Biochemist: This site on a bacterial pleckstrin homology domain-containing protein, from an Actinomycetes bacterium, mixes aromatic and aliphatic side chains with many charged ones. How does an antibody cover the greasy parts without stranding the charges?

Target: MAHVERFGTYVILSLSRTEKIFAFHGNIQVKFSELISVKPVKKVWTMKVLRGFRAPGTGLPFVVGLGTLRLRRGKNFMAVYGRKPGYVFTFSKGSFNQWIITPDNTPEEMAELFDGVFQPIVT

Starting antibody Fv: VH: QVQLVQSGAEVKKPGASVKVSCKAFGYTSTYYYMHWVRQAPGQGLEWVGWIRFRFDRTNYAQKFQGRVTMTRDTSISTAYMELSRLRSDDTAVYYCARQDIRSGSWQIWGQGTMVTVSS VL: DIQMTQSPSSVSASVGDRVTIACRASESKDIDLNWYQQRPGKAPQLLIYATSNLQSGVPSRFSGSGSGTDFTLTINSLQPEDFATYYCQQVGPHHMTFGGGTKLEIK

This is the structural model for those sequences.
């Protein structure tokens, strides 16, 4: 599973060796100042969340999604597993507009790491 | 005020193992990296690795892969570094140092533990 | 791995002088840089974090700057207590590298 870390001024999305292969992508590092928001979402497998066309990567709906989702303007990265809740990271700039992930971080850790940009789940 | 207190000096023979402890005192968050850094006599600082204290995740410098193990016991606020198959060039002072996850600051260091490896 | 080249290896200066210590990274990728002071027989003490942020309790005569591959620590108006060894440190999520150190001797 993907793992999110915060080192000083950076946010890192760490992928396993297998994930790198099937996502056709390595780890991703961005500056924390470029992170606009982290939004928890109950359902990742929706057209609103997983938007895009002909991404390089691996995908079985509701089972696994790894790789790049290409949009008309820019691209999103996905690393999602099963039907569990996930997170949408939105960036002000960089190679990806968003990350859509189901990381192995606990919800408590996610809230602690991204305090100030973390949005609560709206029911 | 947070302090890191390390275990006492050790003398070991080549081929043995050493386990150094680093105990945190004072109120602290558990959201930090505990780093281990060593310094041979008269030499500079060398990073050994880190452990995520809360979640038991580790990352070791390539030089030490396969010889170092970092663990922690959250109930007593203590981190450990074990270095196996000791050689004479492992003789050094071993420091623990805490990096705050959000700021990235490495303000808090242990006093150091001298490990001497001699035949 | 990113290597840190620190210069000079030693410097001799008088009280009141301005001293500048340099660190150069082998790569320009996303470097987060710390500066430390180490007195003989003591643990390193953080002076500067994230290139230019002065650690609480550190005198304002210390400052850090730099970008890309080139970083400096400056001590304005050197004091007798400033003689020590100084280290830069590159901080990254998968590897940390220290400079070789600079020994500051006061005449």
């Amino acid at each position: 599973m993907a793992h999110v870390e915060r080192f000083g001024t950076y946010v890192i999305l760490s992928l396993s060796r297998t994930e790198k292969i099937f996502a056709f992508h390595g780890n991703i590092q961005v500056k924390f100042s470029e992170l606009i928001s982290v939004k928890p979402v109950k359902k990742v497998w929706t057209m609103k969340v997983l938007r895009g066309f002909r991404a390089p990567g691996t995908g079985l709906p509701f089972v696994v999604g790894l790789g790049t989702l290409r949009l008309r303007r820019g691209k999103n990265f996905m690393a999602v597993y099963g039907r569990k809740p996930g997170y949408v990271f939105t960036f002000s700039k960089g190679s990806f507009n968003q990350w859509i992930i189901t990381p192995d971080n606990t919800p408590e850790e996610m809230a602690e790491l991204f305090d100030g940009v973390f949005q609560p789940i709206v029911t | 005020q947070v302090q890191l207190v390390q275990s006492g000096a050790e003398v070991k023979k080549p081929g043995a193992s050493v386990k150094v402890s680093c105990k945190a005192f004072g109120y602290t968050s558990t959201y930090y990296y505990m780093h281990w850094v060593r310094q041979a006599p008269g030499q500079g600082l060398e990073w050994v690795g880190w452990i995520r204290f809360r979640f038991d995740r580790t990352n070791y410098a390539q030089k030490f892969q396969g010889r170092v193990t970092m663990t922690r016991d959250t109930s007593i606020s203590t981190a450990y570094m074990e270095l196996s198959r000791l050689r004479s060039d492992d003789t050094a002072v071993y420091y623990c140092a805490r990096q705050d996850i959000r700021s990235g600051s490495w303000q808090i260091w242990g006093q150091g533990t001298m490990v001497t490896v001699s035949s | 791995d990113i290597q840190m080249t620190q210069s000079p290896s030693s410097v001799s200066a008088s009280v009141g002088d301005r001293v500048t210590i340099a660190c150069r990274a082998s790569e320009s990728k996303d470097i987060d840089l710390n500066w430390y002071q180490q007195r003989p027989g003591k643990a390193p003490q953080l002076l500067i974090y994230a290139t230019s942020n002065l650690q609480s309790g550190v005198p304002s005569r210390f400052s850090g700057s730099g970008s890309g591959t080139d970083f400096t620590l400056t001590i304005n108006s050197l004091q007798p207590e400033d003689f020590a060894t100084y280290y830069c440190q590159q901080v990254g999520p998968h590897h940390m590298t220290f400079g070789g150190g600079t020994k500051l001797e006061i005449k």

Structural biologist: We can compare variants, numbering residues sequentially along each chain. Every structure and every effect on binding here is computed, not measured.

Biochemist: The first round puts leucine in place of light-chain Asp30 and alanine in place of light-chain Gly92. What happens?

Structural biologist: Asp30 rests against target Tyr10 and hydrogen-bonds to it through its backbone, while Gly92 grazes target Phe7. Predicted affinity is essentially unchanged, so the start remains the working design. Leucine still lies against Tyr10, its backbone now bonding to target Gln29, and alanine only brushes Phe7. It looks like an even exchange.

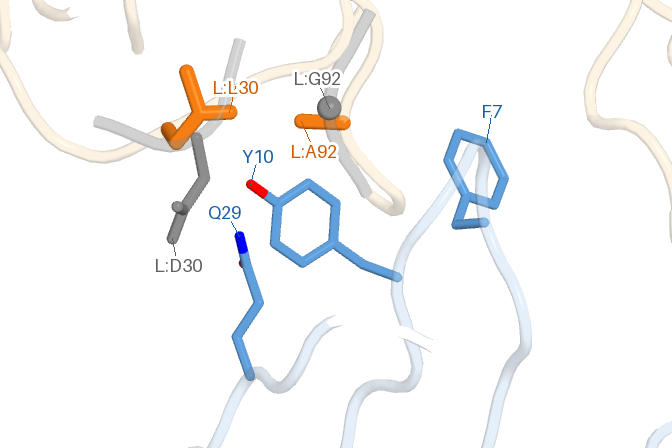
Leucine in place of light-chain Asp30 and alanine in place of Gly92, with old side chains gray, new ones orange, and target Phe7, Tyr10 and Gln29 blue. Throughout, dashed lines are the polar contacts of just the one model drawn; the discussion ignores those that don't recur across predictions.

Biochemist: What about leucine in place of heavy-chain Tyr33, with tyrosine in place of heavy-chain Arg57?

Structural biologist: Tyr33 sits against target Phe7. Arg57 touches target His3 and forms salt bridges with target Asp104 and Glu109. This variant is a far poorer predicted binder. It has no reliable modelled position on the target, so its contacts are unknown. Losing both a ring contact and charge pairing may be responsible, but I cannot separate the two.

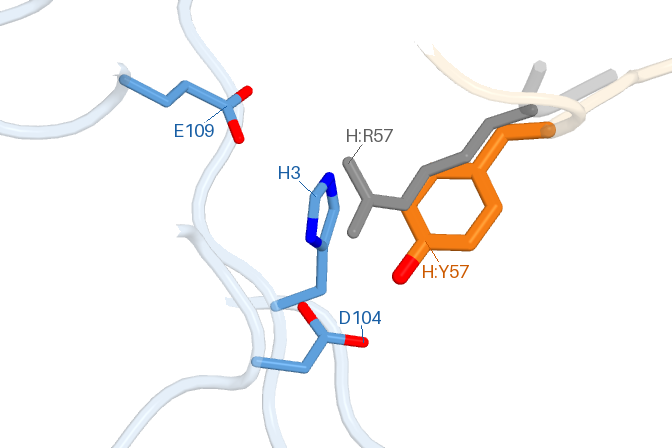
Tyrosine in place of heavy-chain Arg57, overlaid on the earlier design's pose, with target His3, Asp104 and Glu109.

Biochemist: And threonine in place of light-chain Gly92, with glutamate in place of light-chain His94?

Structural biologist: Gly92 skims target Phe7, and His94 scarcely reaches target Ile12, Ser14 and Asn27. The pair is expected to enhance affinity and enters the working design. The new contacts are faint: threonine with target Phe7 and Tyr10, glutamate with target Gln29. Elsewhere, heavy-chain Arg52 and Arg57 gain salt bridges to target Glu5, and heavy-chain Ile101 bonds backbone to backbone with target Gly8, although heavy-chain Arg54 loses its bridge to target Glu108. The benefit may come from this resettling, and neither mutation can claim it alone.

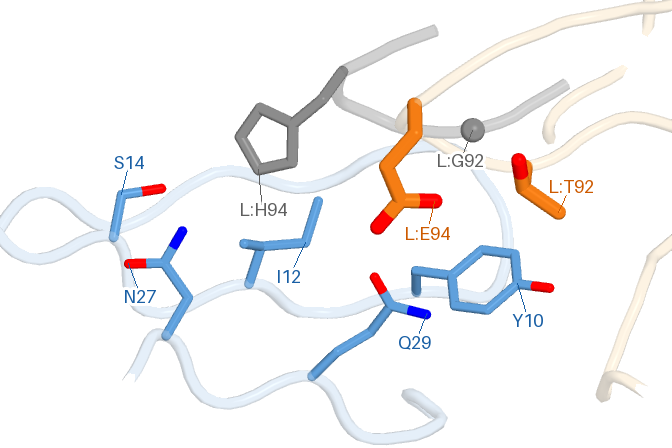
Glutamate in place of light-chain His94 and threonine in place of Gly92, with target Tyr10, Ile12, Ser14, Asn27 and Gln29.

Biochemist: How does methionine in place of heavy-chain Tyr33 fare?

Structural biologist: In the working design, the tyrosine touches target Phe7 and hydrogen-bonds to target Glu5 and the backbone of target Arg6. The mutation is expected to reduce affinity. Methionine keeps the Phe7 contact but neither hydrogen bond, and heavy-chain Ile101 loses hold of target Gly8 and Leu113. Hydrophobic bulk alone seems insufficient.

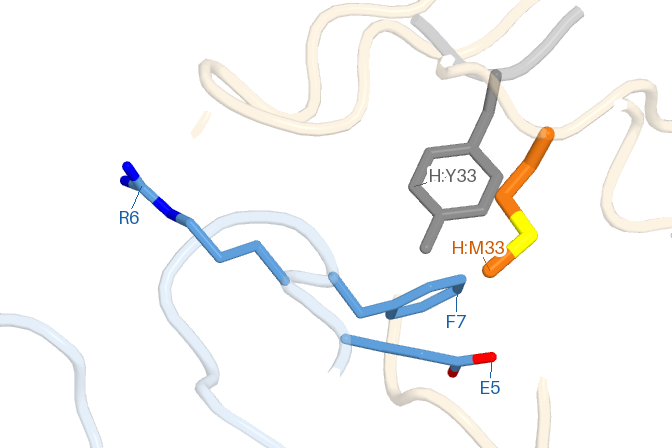
Methionine in place of heavy-chain Tyr33, with target Glu5, Arg6 and Phe7.

Biochemist: And aspartate in place of that same Tyr33?

Structural biologist: It replaces the same ring contact and hydrogen bonds, and also gives a poorer predicted binder. Aspartate hardly reaches target Phe7, and its charge probably sits badly near target Glu5. Tyrosine stays, apparently suiting this spot by combining a ring with a hydrogen-bond donor.

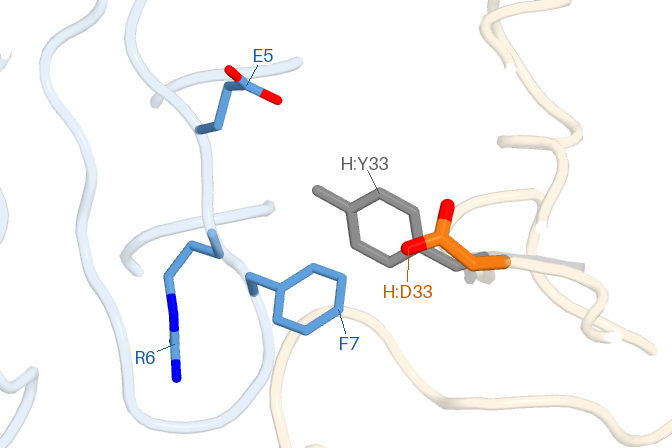
Aspartate in place of heavy-chain Tyr33, with target Glu5, Arg6 and Phe7.

Biochemist: What of valine in place of heavy-chain Gln99, plus alanine in place of light-chain Met96?

Structural biologist: Both original residues lie against target Phe7. Together the mutations are expected to reduce affinity. Neither shorter side chain keeps a steady target contact, and heavy-chain Trp50 loses Phe7 too. The enclosure around that ring probably loosens.

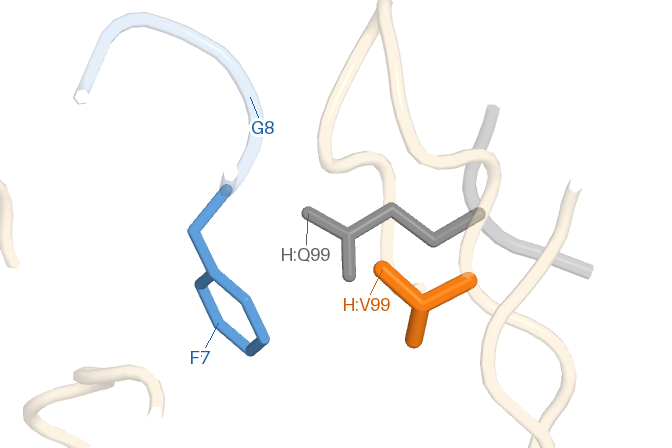
Valine in place of heavy-chain Gln99, with target Phe7 and Gly8.

Biochemist: What does asparagine in place of heavy-chain Arg52 do?

Structural biologist: Arg52 forms salt bridges with target Glu5 and Glu109. The variant is a far better predicted binder and becomes the working design. Asparagine merely brushes Glu5, but heavy-chain Tyr31 now meets target Leu113, and heavy-chain Arg54 settles against Glu109. Perhaps a loop that also carries Arg54 and Arg57 fits better with less bulk and crowded positive charge. A salt bridge need not repay the cost of taking its charges out of water.

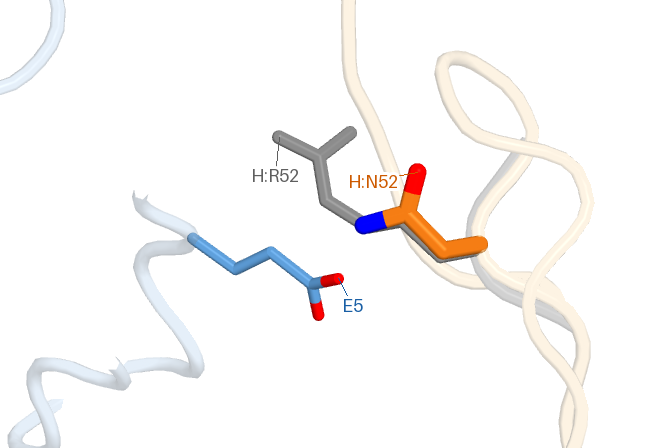
Asparagine in place of heavy-chain Arg52, with target Glu5 and the old binder overlaid on the new pose.

Biochemist: And methionine in place of heavy-chain Trp106?

Structural biologist: The tryptophan has no consistent contact with the target. The mutation is expected to enhance affinity and is carried forward. Methionine has none either, so the contacts do not explain the gain.

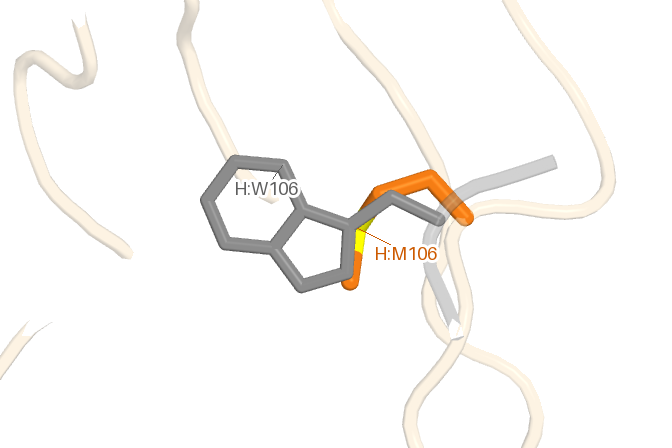
Methionine in place of heavy-chain Trp106, with no target residue close enough to draw.

Biochemist: This round has valine in place of heavy-chain Gln99 by itself. What follows?

Structural biologist: Glutamine still leans on target Phe7, and replacing it yields a poorer predicted binder. Valine makes no lasting contact, and heavy-chain Ile101 slips off target Arg6 and Leu113, though light-chain Met96 picks up Phe7. With the mutation isolated, glutamine's longer reach looks important.

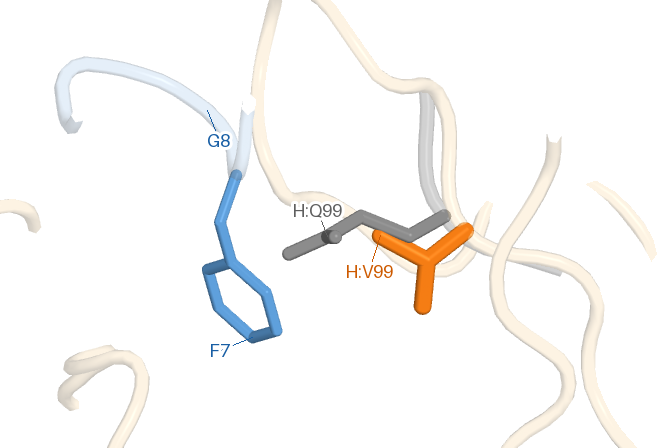
Valine in place of heavy-chain Gln99, with target Phe7 and Gly8.

Biochemist: How about serine in place of light-chain Pro93?

Structural biologist: Proline nestles among target Phe7, Tyr10, Ile12 and Gln29. Serine is expected to reduce affinity greatly. It offers just a hydrogen bond to Gln29, while light-chain Thr92 loses its packing against Tyr10 and light-chain Glu94 its bond to Gln29. Proline likely supplies both a nonpolar surface and a stiff backbone that positions its neighbours.

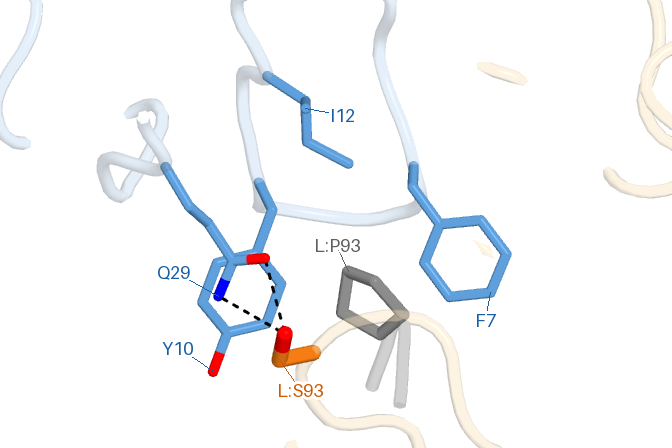
Serine in place of light-chain Pro93, with target Phe7, Tyr10, Ile12 and Gln29.

Biochemist: And arginine in place of heavy-chain Ile101, with tyrosine in place of heavy-chain Arg102?

Structural biologist: Ile101 touches target Arg6 and Leu113 and shares a backbone bond with target Gly8. Arg102 pairs with target Asp115 but lies against the like-charged Arg6. Predicted affinity stays about level, and the working design stands. The new arginine keeps Gly8 and Leu113 and bridges to target Glu112, while tyrosine covers Arg6 and bonds to the Glu112 backbone. Gains and losses seem to cancel.

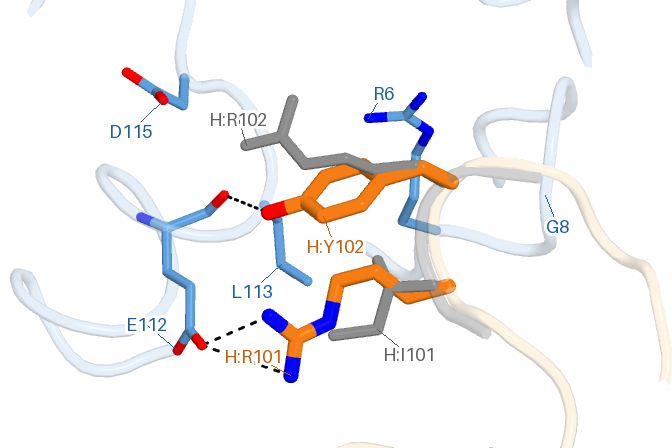
Arginine in place of heavy-chain Ile101 and tyrosine in place of Arg102, with target Arg6, Gly8, Glu112, Leu113 and Asp115.

Biochemist: What comes of lysine in place of light-chain Ile31, with serine in place of light-chain Thr92?

Structural biologist: Ile31 has no stable target contact, and Thr92 rests on target Tyr10. The variant is a comparable predicted binder and is not kept. Lysine finds no partner, serine lightly touches target Phe7 and Tyr10, and light-chain Met96 gains contact with Phe7, possibly offsetting the looser fit.

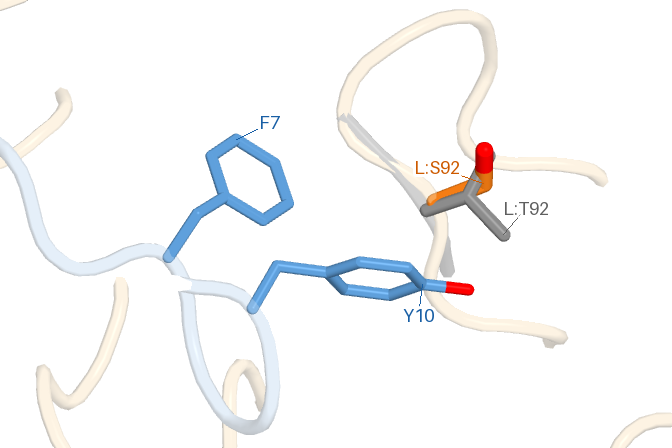
Serine in place of light-chain Thr92, with target Phe7 and Tyr10.

Biochemist: What about histidine in place of heavy-chain Phe55?

Structural biologist: Phenylalanine lies against target His3. Histidine makes a much poorer predicted binder, even though it touches and hydrogen-bonds to both His3 and target Glu109. Heavy-chain Tyr31 trades target Glu5 and Arg6 for Glu109 and Glu112, and heavy-chain Arg54 loses its bond to the backbone of target Asp104. The polar ring may cost more to bury, or draw its neighbours out of position.

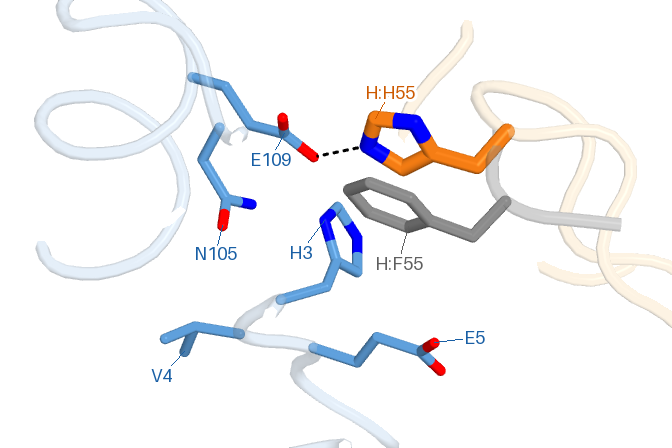
Histidine in place of heavy-chain Phe55, with target His3, Val4, Glu5, Asn105 and Glu109.

Biochemist: And glutamine in place of heavy-chain Trp50?

Structural biologist: The tryptophan flanks target Phe7. This mutation is expected to reduce affinity. Glutamine still reaches Phe7, but light-chain Thr92 loses its packing with target Tyr10, and light-chain Glu94 its bond to target Gln29. A flexible amide probably supports the interface less well than a broad aromatic ring.

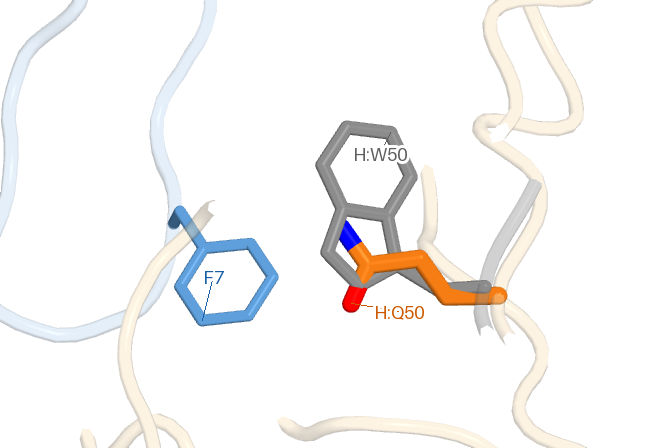
Glutamine in place of heavy-chain Trp50, with target Phe7.

Biochemist: Which design ranks highest overall?

Structural biologist: The one with threonine in place of light-chain Gly92, glutamate in place of light-chain His94, asparagine in place of heavy-chain Arg52 and methionine in place of heavy-chain Trp106. It is a far better predicted binder than the start, with a confidently modelled interface.

Its sequence: VH: QVQLVQSGAEVKKPGASVKVSCKAFGYTSTYYYMHWVRQAPGQGLEWVGWINFRFDRTNYAQKFQGRVTMTRDTSISTAYMELSRLRSDDTAVYYCARQDIRSGSMQIWGQGTMVTVSS VL: DIQMTQSPSSVSASVGDRVTIACRASESKDIDLNWYQQRPGKAPQLLIYATSNLQSGVPSRFSGSGSGTDFTLTINSLQPEDFATYYCQQVTPEHMTFGGGTKLEIK

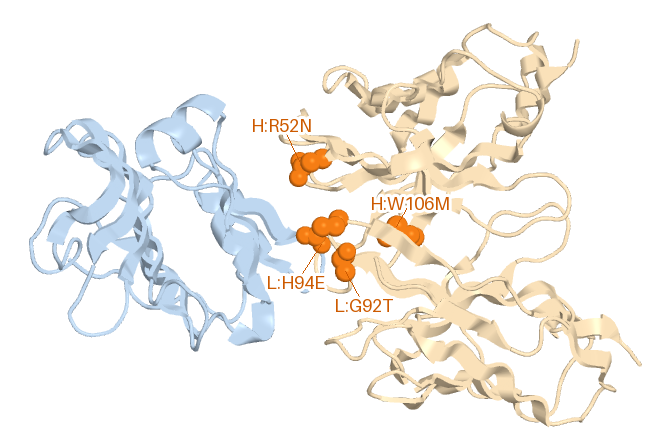
The whole final complex, with the target pale blue, the binder pale orange and side chains that differ from the start as orange spheres.

Biochemist: So what does this target want from a binder?

Structural biologist: The predictions favor enclosing target Phe7, here with heavy-chain Tyr33, His35, Trp50 and Gln99 and light-chain Val91 and Pro93. They prefer a hydrogen-bonding aromatic at heavy-chain 33, a broad ring at heavy-chain 50, glutamine's reach at heavy-chain 99 and proline at light-chain 93. Against target His3, they favor a nonpolar ring at heavy-chain 55.

Around that core, heavy-chain Arg54, Arg57 and Arg102 pair with target Glu109, Glu5 and Asp115 respectively, yet small, neutral asparagine is preferred to arginine at heavy-chain 52. Light-chain Thr92 and Glu94 are favored as a pair, and heavy-chain Met106 for no visible reason. Heavy-chain 101 and 102 tolerate a joint change that preserves the backbone bond to target Gly8.

The predictions argue against shortening the side chains around Phe7 or trading snug nonpolar contacts for polar ones, even when new hydrogen bonds appear.